Q: The target is the putative dihydrofolate synthetase fol3 protein from leotiomyceta, possibly just one domain of it, and the binder is a nanobody.

Target sequence: MIELGLARVGQLLKHTPLPWRAIHVAGTNGKGSICAAAAQMLHRAGIPHGRFTSPHLVDRWDCISINEQPVAESVFREVEHLVQGRNEREGINATEFELLTATAFELFTRAQIEIGVIETGMGGRLDATNVLQQPLVTVICKIGLDHQAFLGDTIEKIAFEKAGILKPGVPCVVEGTNSPSVIEMETLW

Starting design: QVQLVESGGGLVQAGGSLRLACIASGRTFSPQYLAWFRQAPGKEREFVAAIGVYTEETYYGESVKGRFTISRDNAKNTVYLQMNRLKPEDTAVYFCAAGKTSRKDVRPPSDYDFWGQGTQVTVSS

This is the structural model for those sequences.
């Protein structure tokens, strides 16, 4: 069962299988660098992959790449329109980021990628990307104070939210420069 | 189940132009690349051009770069090859091909899973 905070993105993707596996990355600092490194390794190995980053730099679609090439605007808009149609038809009232996440995952499924390199947008536990159930590996980068109005006003509260991407039986990699309390919290999952 | 159908071939004088089209059909067909290859009598298939279905990144063979343009129409599920300043050396059967792999090199014919029947292009001097 999808948690209450993930119900909207779950409904957007209800009929979209996610057969690809993910490298799922959360943290305050270093998410983009880790995602870029992982994606470059997949690219050099010739492994079909998608990369979903945040935030976009110029256009919404520049956060979505297939084999390290940005998706074309026309392709993005076609799939975005389809996902927006689901949102309207079913009265989901999804957020902009939930719509973008569903669009990215739909594109990855259609493109038949094998691995998705997926960056969280905000936090982890209730982040739209946490609709992923069995990633290949989860990565917790450096934890610092960020988004305090939503994630909490201490490193420990923020680490708890970002630990929400951890799943039973899934390997986790935690940045070694995090405080001992953060490392202990993330490794006990 | 998957069909690629080429059209637009024919006879043209040197210096002329032709536009080839390839219509892809099939409910479960989801390629990552669409490409044109050509084969002259007595020669192996030669890579002409490719386009990424999701990225629209384009690739061209050296002998056609600057003269040929590959493009795609999402709404019609069609890939085009605009061939300008045609030469007698461009005479060949032109094949549309589709591949599912995202390999770094899109040129080898072995990387393409589905092929059309071909359309003849003849360039007279």
């Amino acid at each position: 069962m999808i948690e209450l905070g993930l119900a909207r993105v779950g409904q957007l993707l209800k009929h979209t299988p996610l057969p690809w596996r993910a490298i799922h990355v959360a943290g305050t600092n270093g998410k983009g660098s880790i995602c870029a490194a992982a994606a470059q390794m997949l690219h050099r190995a010739g492994i079909p992959h998608g990369r979903f980053t945040s935030p976009h730099l110029v256009d919404r679609w520049d956060c979505i790449s297939i084999n390290e090439q940005p998706v074309a605007e026309s392709v993005f808009r076609e799939v975005e329109h389809l996902v927006q149609g689901r949102n309207e038809r079913e009265g989901i009232n999804a957020t902009e980021f939930e719509l973008l996440t569903a669009t990215a995952f739909e594109l990855f499924t259609r493109a038949q990628i094998e691995i998705g390199v997926i960056e969280t947008g905000m936090g982890g536990r209730l982040d739209a990307t946490n609709v992923l159930q069995q990633p290949l590996v989860t990565v917790i980068c450096k934890i610092g104070l960020d988004h305090q109005a939503f994630l909490g006003d201490t490193i420990e509260k923020i680490a708890f939210e970002k630990a929400g991407i951890l799943k039973p039986g899934v390997p986790c990699v935690v940045e070694g420069t995090n405080s001992p309390s953060v490392i202990e919290m993330e490794t006990l999952w | 189940q998957v069909q690629l159908v080429e059209s637009g071939g024919g006879l043209v004088q040197a210096g002329g132009s032709l536009r080839l089209a390839c219509i892809a059909s099939g409910r479960t067909f989801s390629p990552q690349y669409l490409a044109w290859f050509r084969q002259a009598p007595g020669k192996e298939r030669e890579f002409v051009a490719a386009i990424g279905v999701y990225t629209e990144e384009t690739y061209y063979g050296e002998s056609v770069k600057g003269r040929f343009t590959i493009s795609r129409d999402n709404a019609k599920n069609t890939v085009y090859l605009q061939m300008n300043r045609l030469k007698p050396e461009d005479t060949a059967v032109y094949f549309c091909a589709a591949g599912k792999t995202s390999r770094k090199d899109v040129r080898p014919p072995s990387d393409y899973d589905f092929w059309g029947q071909g359309t003849q292009v003849t360039v007279s001097s």

How does this design sit?

A: All structures and binding outcomes here are computed predictions, not measurements. Numbering runs sequentially along each chain, not by an antibody scheme.

In CDR2, binder Y54 rests against target I66 and the helix residues R110 and A111, with hydrogen bonds to the backbones of A72 and R110. Binder T55 and E57 lean on target Q69, and binder E56 lies by target A72 and S74. In CDR1, S30 hydrogen-bonds to the target's R110 backbone, and Q32 to its N67 and A111 backbone. CDR3 adds S102.

Q: Round 1 is G99S+S102P. Binder G99 has no lasting target contact, while S102 touches target P48 and N67 and hydrogen-bonds to the latter. What happens?

A: Predicted affinity increases, and this variant becomes the baseline. Binder P102 sits against target P48 and Q112, while S99 stays out of contact. Elsewhere, binder S30 loses its hydrogen bond and Q32 its bond to N67, but Q32 settles against target A111, Y54 reaches target V75, and binder N74 bonds to target E78. Proline may stiffen CDR3 and suit the nonpolar P48, though the two mutations share the credit.

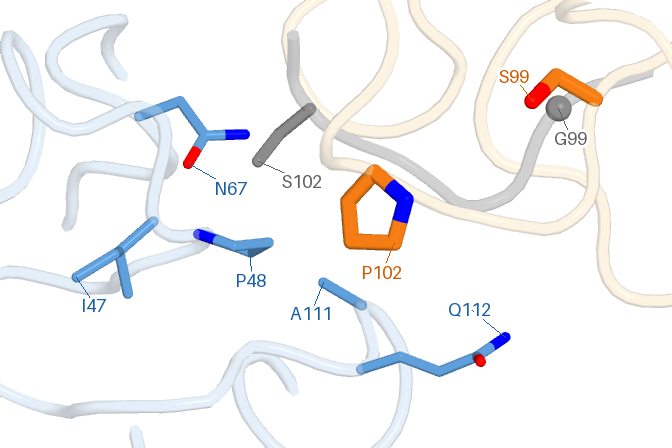
S102P and G99S near target P48, N67 and Q112, with old side chains gray, new ones orange and target residues blue. Here and below, any dashes link polar atoms that lie close in one sampled model; the text counts only contacts that most of the models share.

Q: Round 2 tries E56I. The binder's glutamate lies against target A72 and hydrogen-bonds to S74. How does isoleucine fare?

A: It is expected to be a much weaker binder, and the baseline stands. No reliable pose emerges, so contacts cannot explain the drop. Perhaps a side chain branched so near the backbone fits this loop poorly.

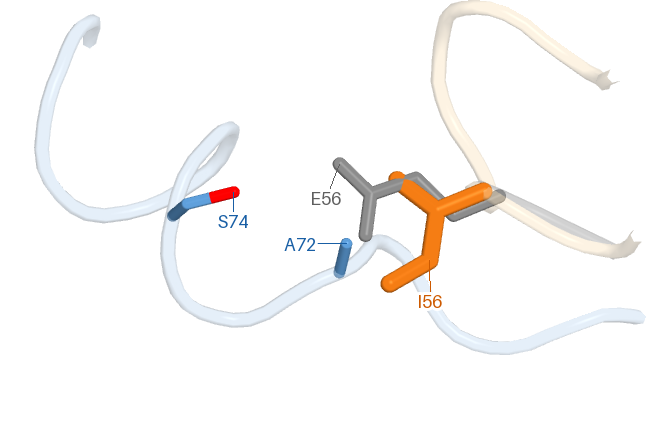
E56I beside target A72 and S74.

Q: Round 3 combines G52F+Y54W+P108R. Binder G52 and P108 make no steady contact, while Y54 touches target I66, V75, R110 and A111 and bonds to the A72 and R110 backbones. What is the result?

A: The predicted effect is positive, and all three mutations carry forward. Binder F52 meets target I66. W54 gives up the hydrogen bond to R110 but keeps the tyrosine's other contacts and extends to target L107. Binder Q32 also gains contact with target Q112, while R108 stays clear. Fuller coverage of a hydrophobic patch is a plausible reason, but no mutation is tested alone.

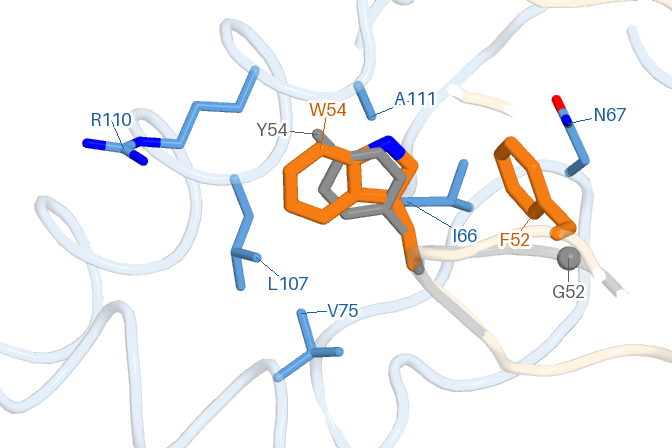
Y54W and G52F with target I66, V75, L107, R110 and A111.

Q: Round 4 makes W54Q+P102M. Binder W54 covers that patch around target I66, V75 and L107, and P102 touches target P48 and Q112. What follows?

A: Predicted affinity decreases sharply, so neither is kept. The binder has no dependable placement. Glutamine probably cannot replace a broad ring on a nonpolar surface, although the methionine may also contribute.

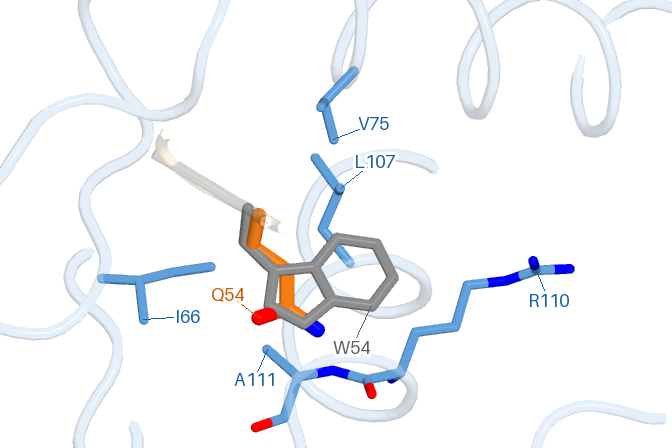
W54Q laid onto the earlier design's pose, with target I66, V75, L107, R110 and A111.

Q: Round 5 is F52Y+T55S+P102W. Binder F52 touches target I66, T55 touches Q69 and P70, and P102 touches P48 and Q112. How does it do?

A: The set is expected to reduce affinity greatly and is dropped. The pose shifts. Binder Y52 hydrogen-bonds to target N67 and rests on Q69, S55 only grazes target Q69 through A72, and W102 lies against target H43, G46 and N67. Binder Q32 loses its hold on target R110, A111 and Q112. The bulkier side chains may push the binder out of position, with new contacts failing to make up for the old.

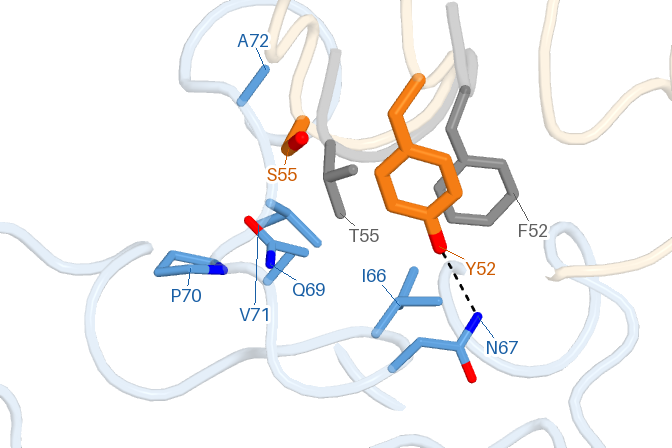
T55S and F52Y near target I66, N67, Q69 and P70.

Q: Round 6 brings Q32N+T101I. Binder Q32 hydrogen-bonds to the target's R110 backbone and rests on A111 and Q112, while T101 just brushes Q112. What is predicted?

A: This variant is expected to be a far weaker binder, leaving the baseline unchanged. Binder N32 bonds to the target's A111 backbone instead and loses the packing, while I101 still only brushes Q112. Asparagine, one carbon shorter, may lack the necessary reach, though an effect of the isoleucine cannot be excluded.

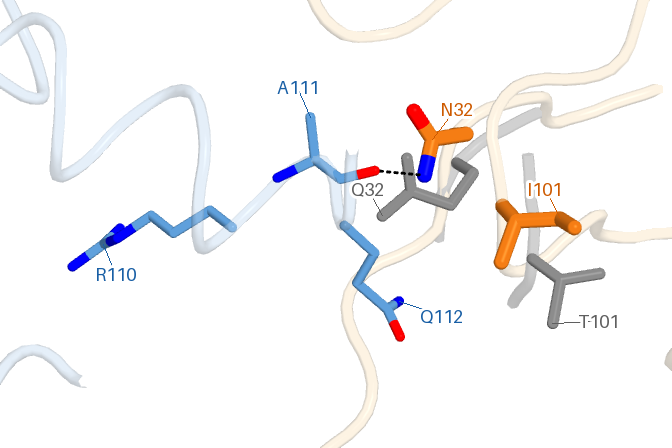
Q32N and T101I next to target R110, A111 and Q112.

Q: Round 7 tests F52N+W54Y+E57Q. Binder F52 touches target I66, W54 spans the patch from I66 to L107, and E57 leans on Q69. What changes?

A: Predicted affinity is about the same, and the baseline stays. Binder N52 has no steady contact, Y54 lets go of target L107 but regains the bond to the R110 backbone, and Q57 still leans on target Q69. This suggests that either aromatic serves at 54, and that neither the ring at 52 nor the charge at 57 is essential.

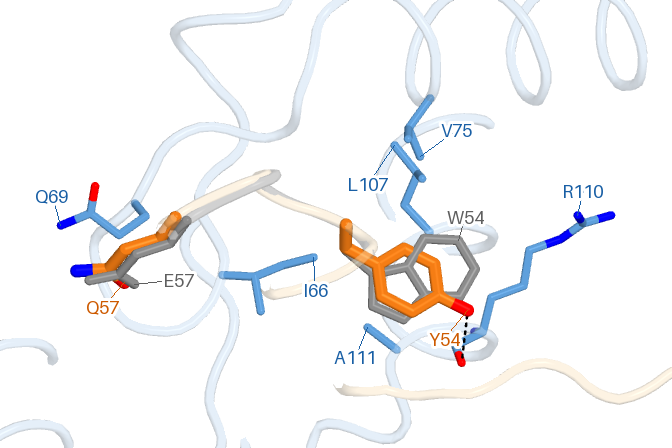
W54Y and E57Q with target I66, Q69, V75, L107 and R110.

Q: Round 8 is E56F. In the baseline, the binder's glutamate touches only target A72. What does phenylalanine do?

A: It is expected to enhance affinity, and it joins the baseline. Binder F56 keeps target A72 and adds V75, so its flat ring probably extends the nonpolar cover beside W54. Given the isoleucine result, shape seems to matter as well as hydrophobicity.

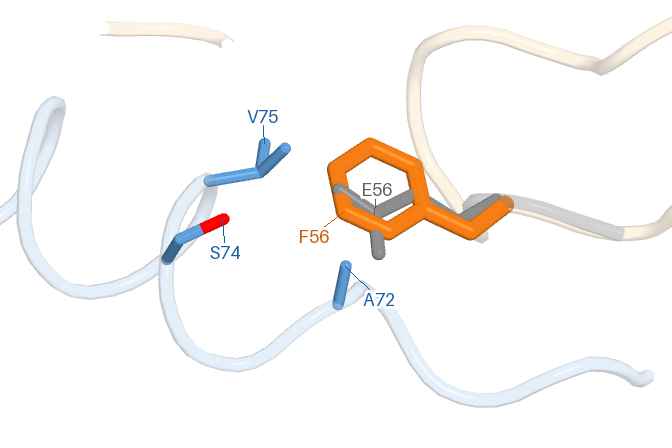
E56F beside target A72, S74 and V75.

Q: Round 9 tries Q32H, replacing the binder glutamine that bonds to the target's R110 backbone and rests on A111 and Q112. How does it turn out?

A: The predicted effect is negative, so glutamine stays. Binder H32 still rests on target A111 and Q112, and hydrogen-bonds to Q112 and the A111 backbone. However, the R110 bond is gone, as is one from the backbone of binder K100 to target Q112. Asparagine also misses R110, so glutamine's length and flexibility may be what suits this spot.

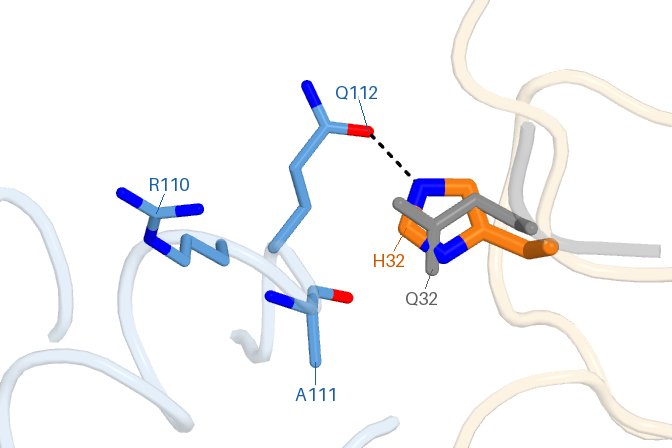
Q32H with target R110, A111 and Q112.

Q: Round 10 combines F52R+T55R+T101I. Binder F52 lies on target I66, T55 on Q69 and P70, and T101 at the fringe of Q112. What is the outcome?

A: Predicted affinity decreases steeply, and the baseline holds. With no trustworthy pose, the cause is uncertain. Two long, charged arginines may be hard to accommodate where CDR2 lies close to the target.

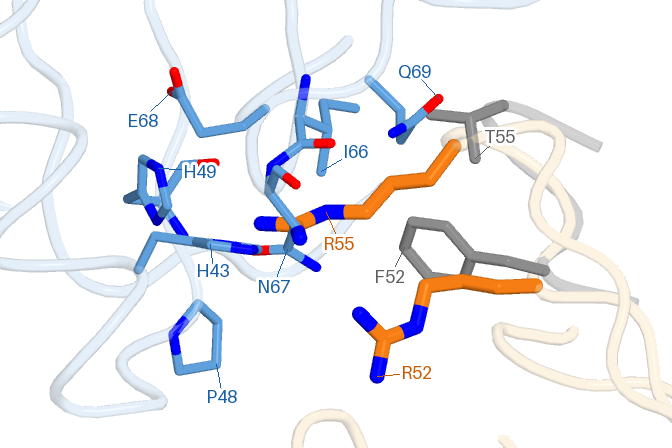
T55R and F52R laid onto the earlier design's pose, near target I66, N67, E68 and Q69.

Q: Round 11 makes F52K+E57Q, where binder F52 touches target I66 and E57 touches Q69. What happens?

A: The pair is expected to reduce affinity heavily and is not kept. The binder finds no convincing pose. Since E57Q is tolerated in round 7, lysine is the likelier cause. Position 52 accepts a small neutral residue, but a positive charge next to target I66 may be costly.

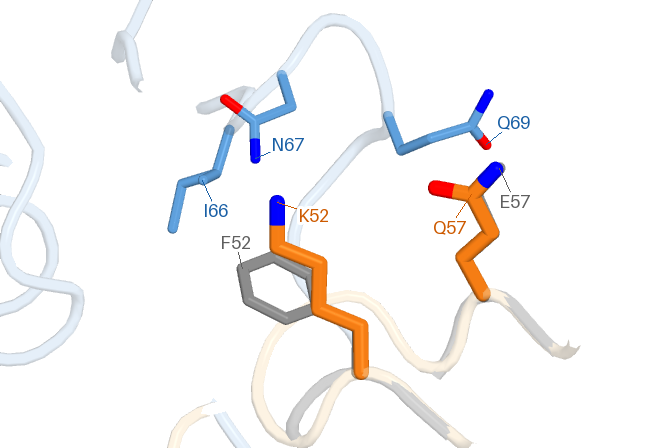
F52K and E57Q laid onto the earlier design's pose, with target I66, N67 and Q69.

Q: Round 12 is W54Y+F56E+K100E. Binder W54 covers the hydrophobic patch, F56 touches target A72 and V75, and the K100 backbone bonds to target Q112. How does it compare?

A: It is expected to be a weaker binder than the baseline, which stays. Binder Y54 again trades target L107 for the R110 bond, E56 touches only target A72, and E100 keeps the backbone bond. Binder N74 gains a bond to target E78, but Q32 slips off target Q112 and P102 off P48. Undoing the gain from F56 probably explains at least part of the decline.

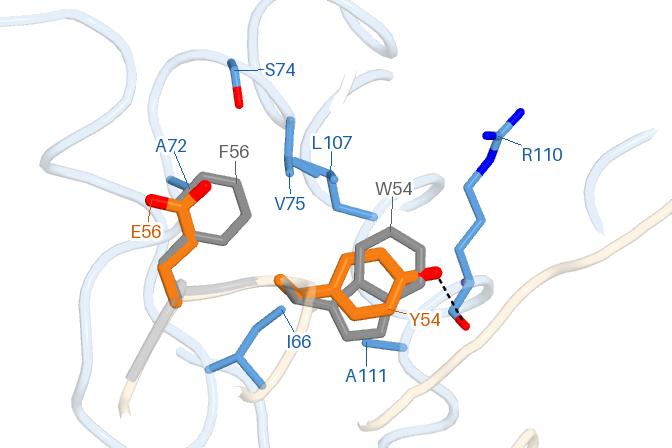
W54Y and F56E with target I66, A72, V75, L107 and R110.

Q: Round 13 tests F56W+R103H. Binder F56 rests on target A72 and V75. Binder R103 bonds to the target's G46 backbone, lies against P48 and E114, and forms a salt bridge with E114. What results?

A: Predicted affinity decreases, so both are left behind. Binder W56 touches target A72 and S74 but not V75, H103 has no steady contact, and P102 loses target P48. Histidine is shorter than arginine and mostly uncharged, which could explain the lost salt bridge, but either mutation may drive the outcome.

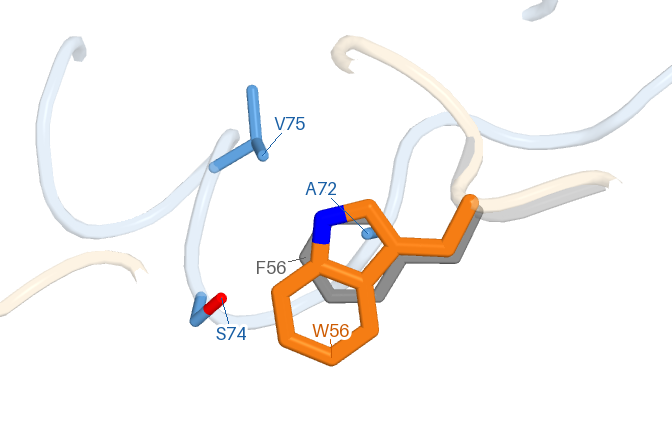
F56W beside target A72, S74 and V75.

Q: Round 14 pairs W54Y+P102T. Binder W54 reaches across the patch to target L107, and P102 touches target P48 and Q112. What is the effect?

A: The predicted effect is essentially neutral, and the baseline is retained. Binder Y54 makes its familiar exchange of L107 for the R110 bond, and T102 only skims target P48, A111 and Q112. Compact size may matter more at 102 than proline itself.

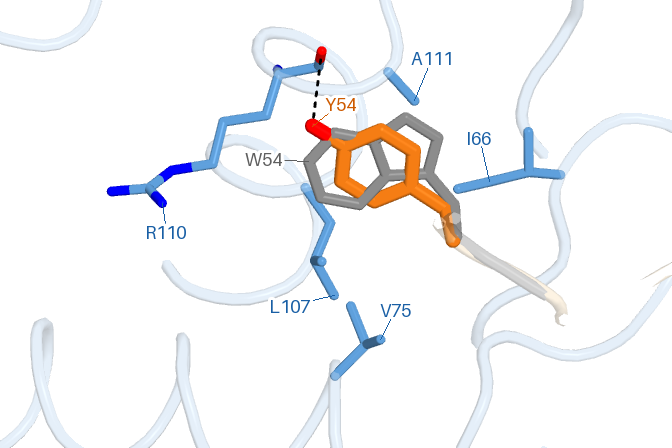
W54Y with target I66, V75, L107, R110 and A111.

Q: Round 15 is T101V, at a binder residue that scarcely touches target Q112. What does valine do?

A: Predicted affinity is practically unchanged, so threonine stays. Binder V101 is just as marginal against target Q112. The two side chains are similar in shape, and the hydroxyl apparently adds little.

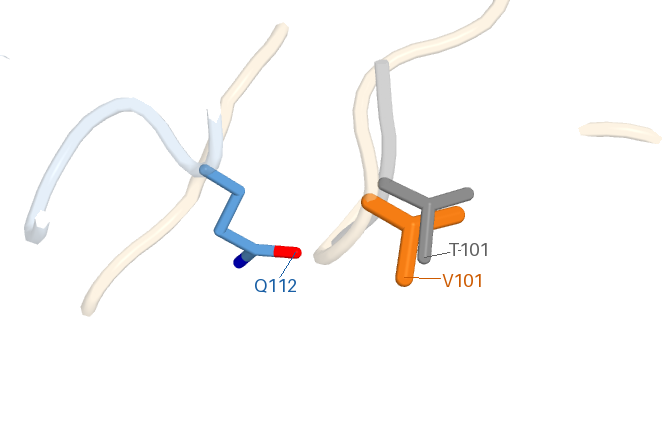
T101V near target Q112.

Q: Which design is best overall?

A: The baseline from round 8, carrying G52F+Y54W+E56F+G99S+S102P+P108R. It is expected to be a much stronger binder than the starting design, and its interface is modelled with confidence.

Final design: QVQLVESGGGLVQAGGSLRLACIASGRTFSPQYLAWFRQAPGKEREFVAAIFVWTFETYYGESVKGRFTISRDNAKNTVYLQMNRLKPEDTAVYFCAASKTPRKDVRRPSDYDFWGQGTQVTVSS

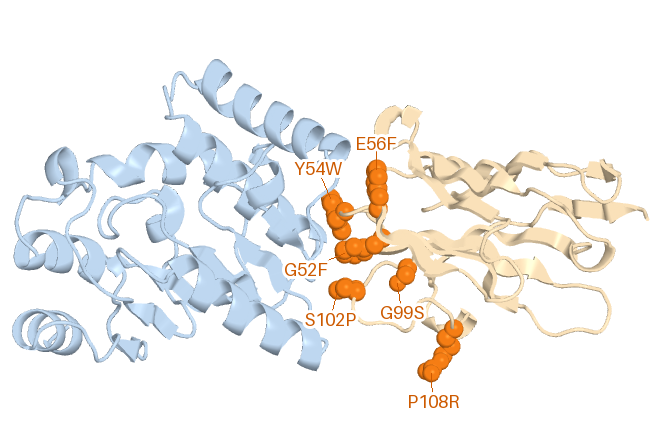
The whole final complex, with the target pale blue, the binder pale orange and side chains that differ from the start as orange spheres.

Q: What does this target want from a binder?

A: The predictions favor aromatic cover from CDR2. Binder position 54 takes tryptophan or tyrosine over target I66, V75, R110 and A111, and 56 does best with phenylalanine against target A72 and V75. Phenylalanine at 52 meets target I66 but appears dispensable, while binder T55 and E57 rest on target Q69.

Around that core, they favor glutamine at binder 32 to reach the target's R110 backbone, a compact residue at 102 near target P48, and arginine at 103 to pair with target E114. Binder 100 contributes through its backbone, and 101 accepts threonine or valine.

The clearest things to avoid are isoleucine at 56 and histidine at 32, each predicted to weaken binding on its own. Asparagine at 32, lysine, arginine or tyrosine at 52, glutamine at 54, serine or arginine at 55, isoleucine at 101 and bulky residues at 102 also look unfavorable, though they appear only alongside other mutations.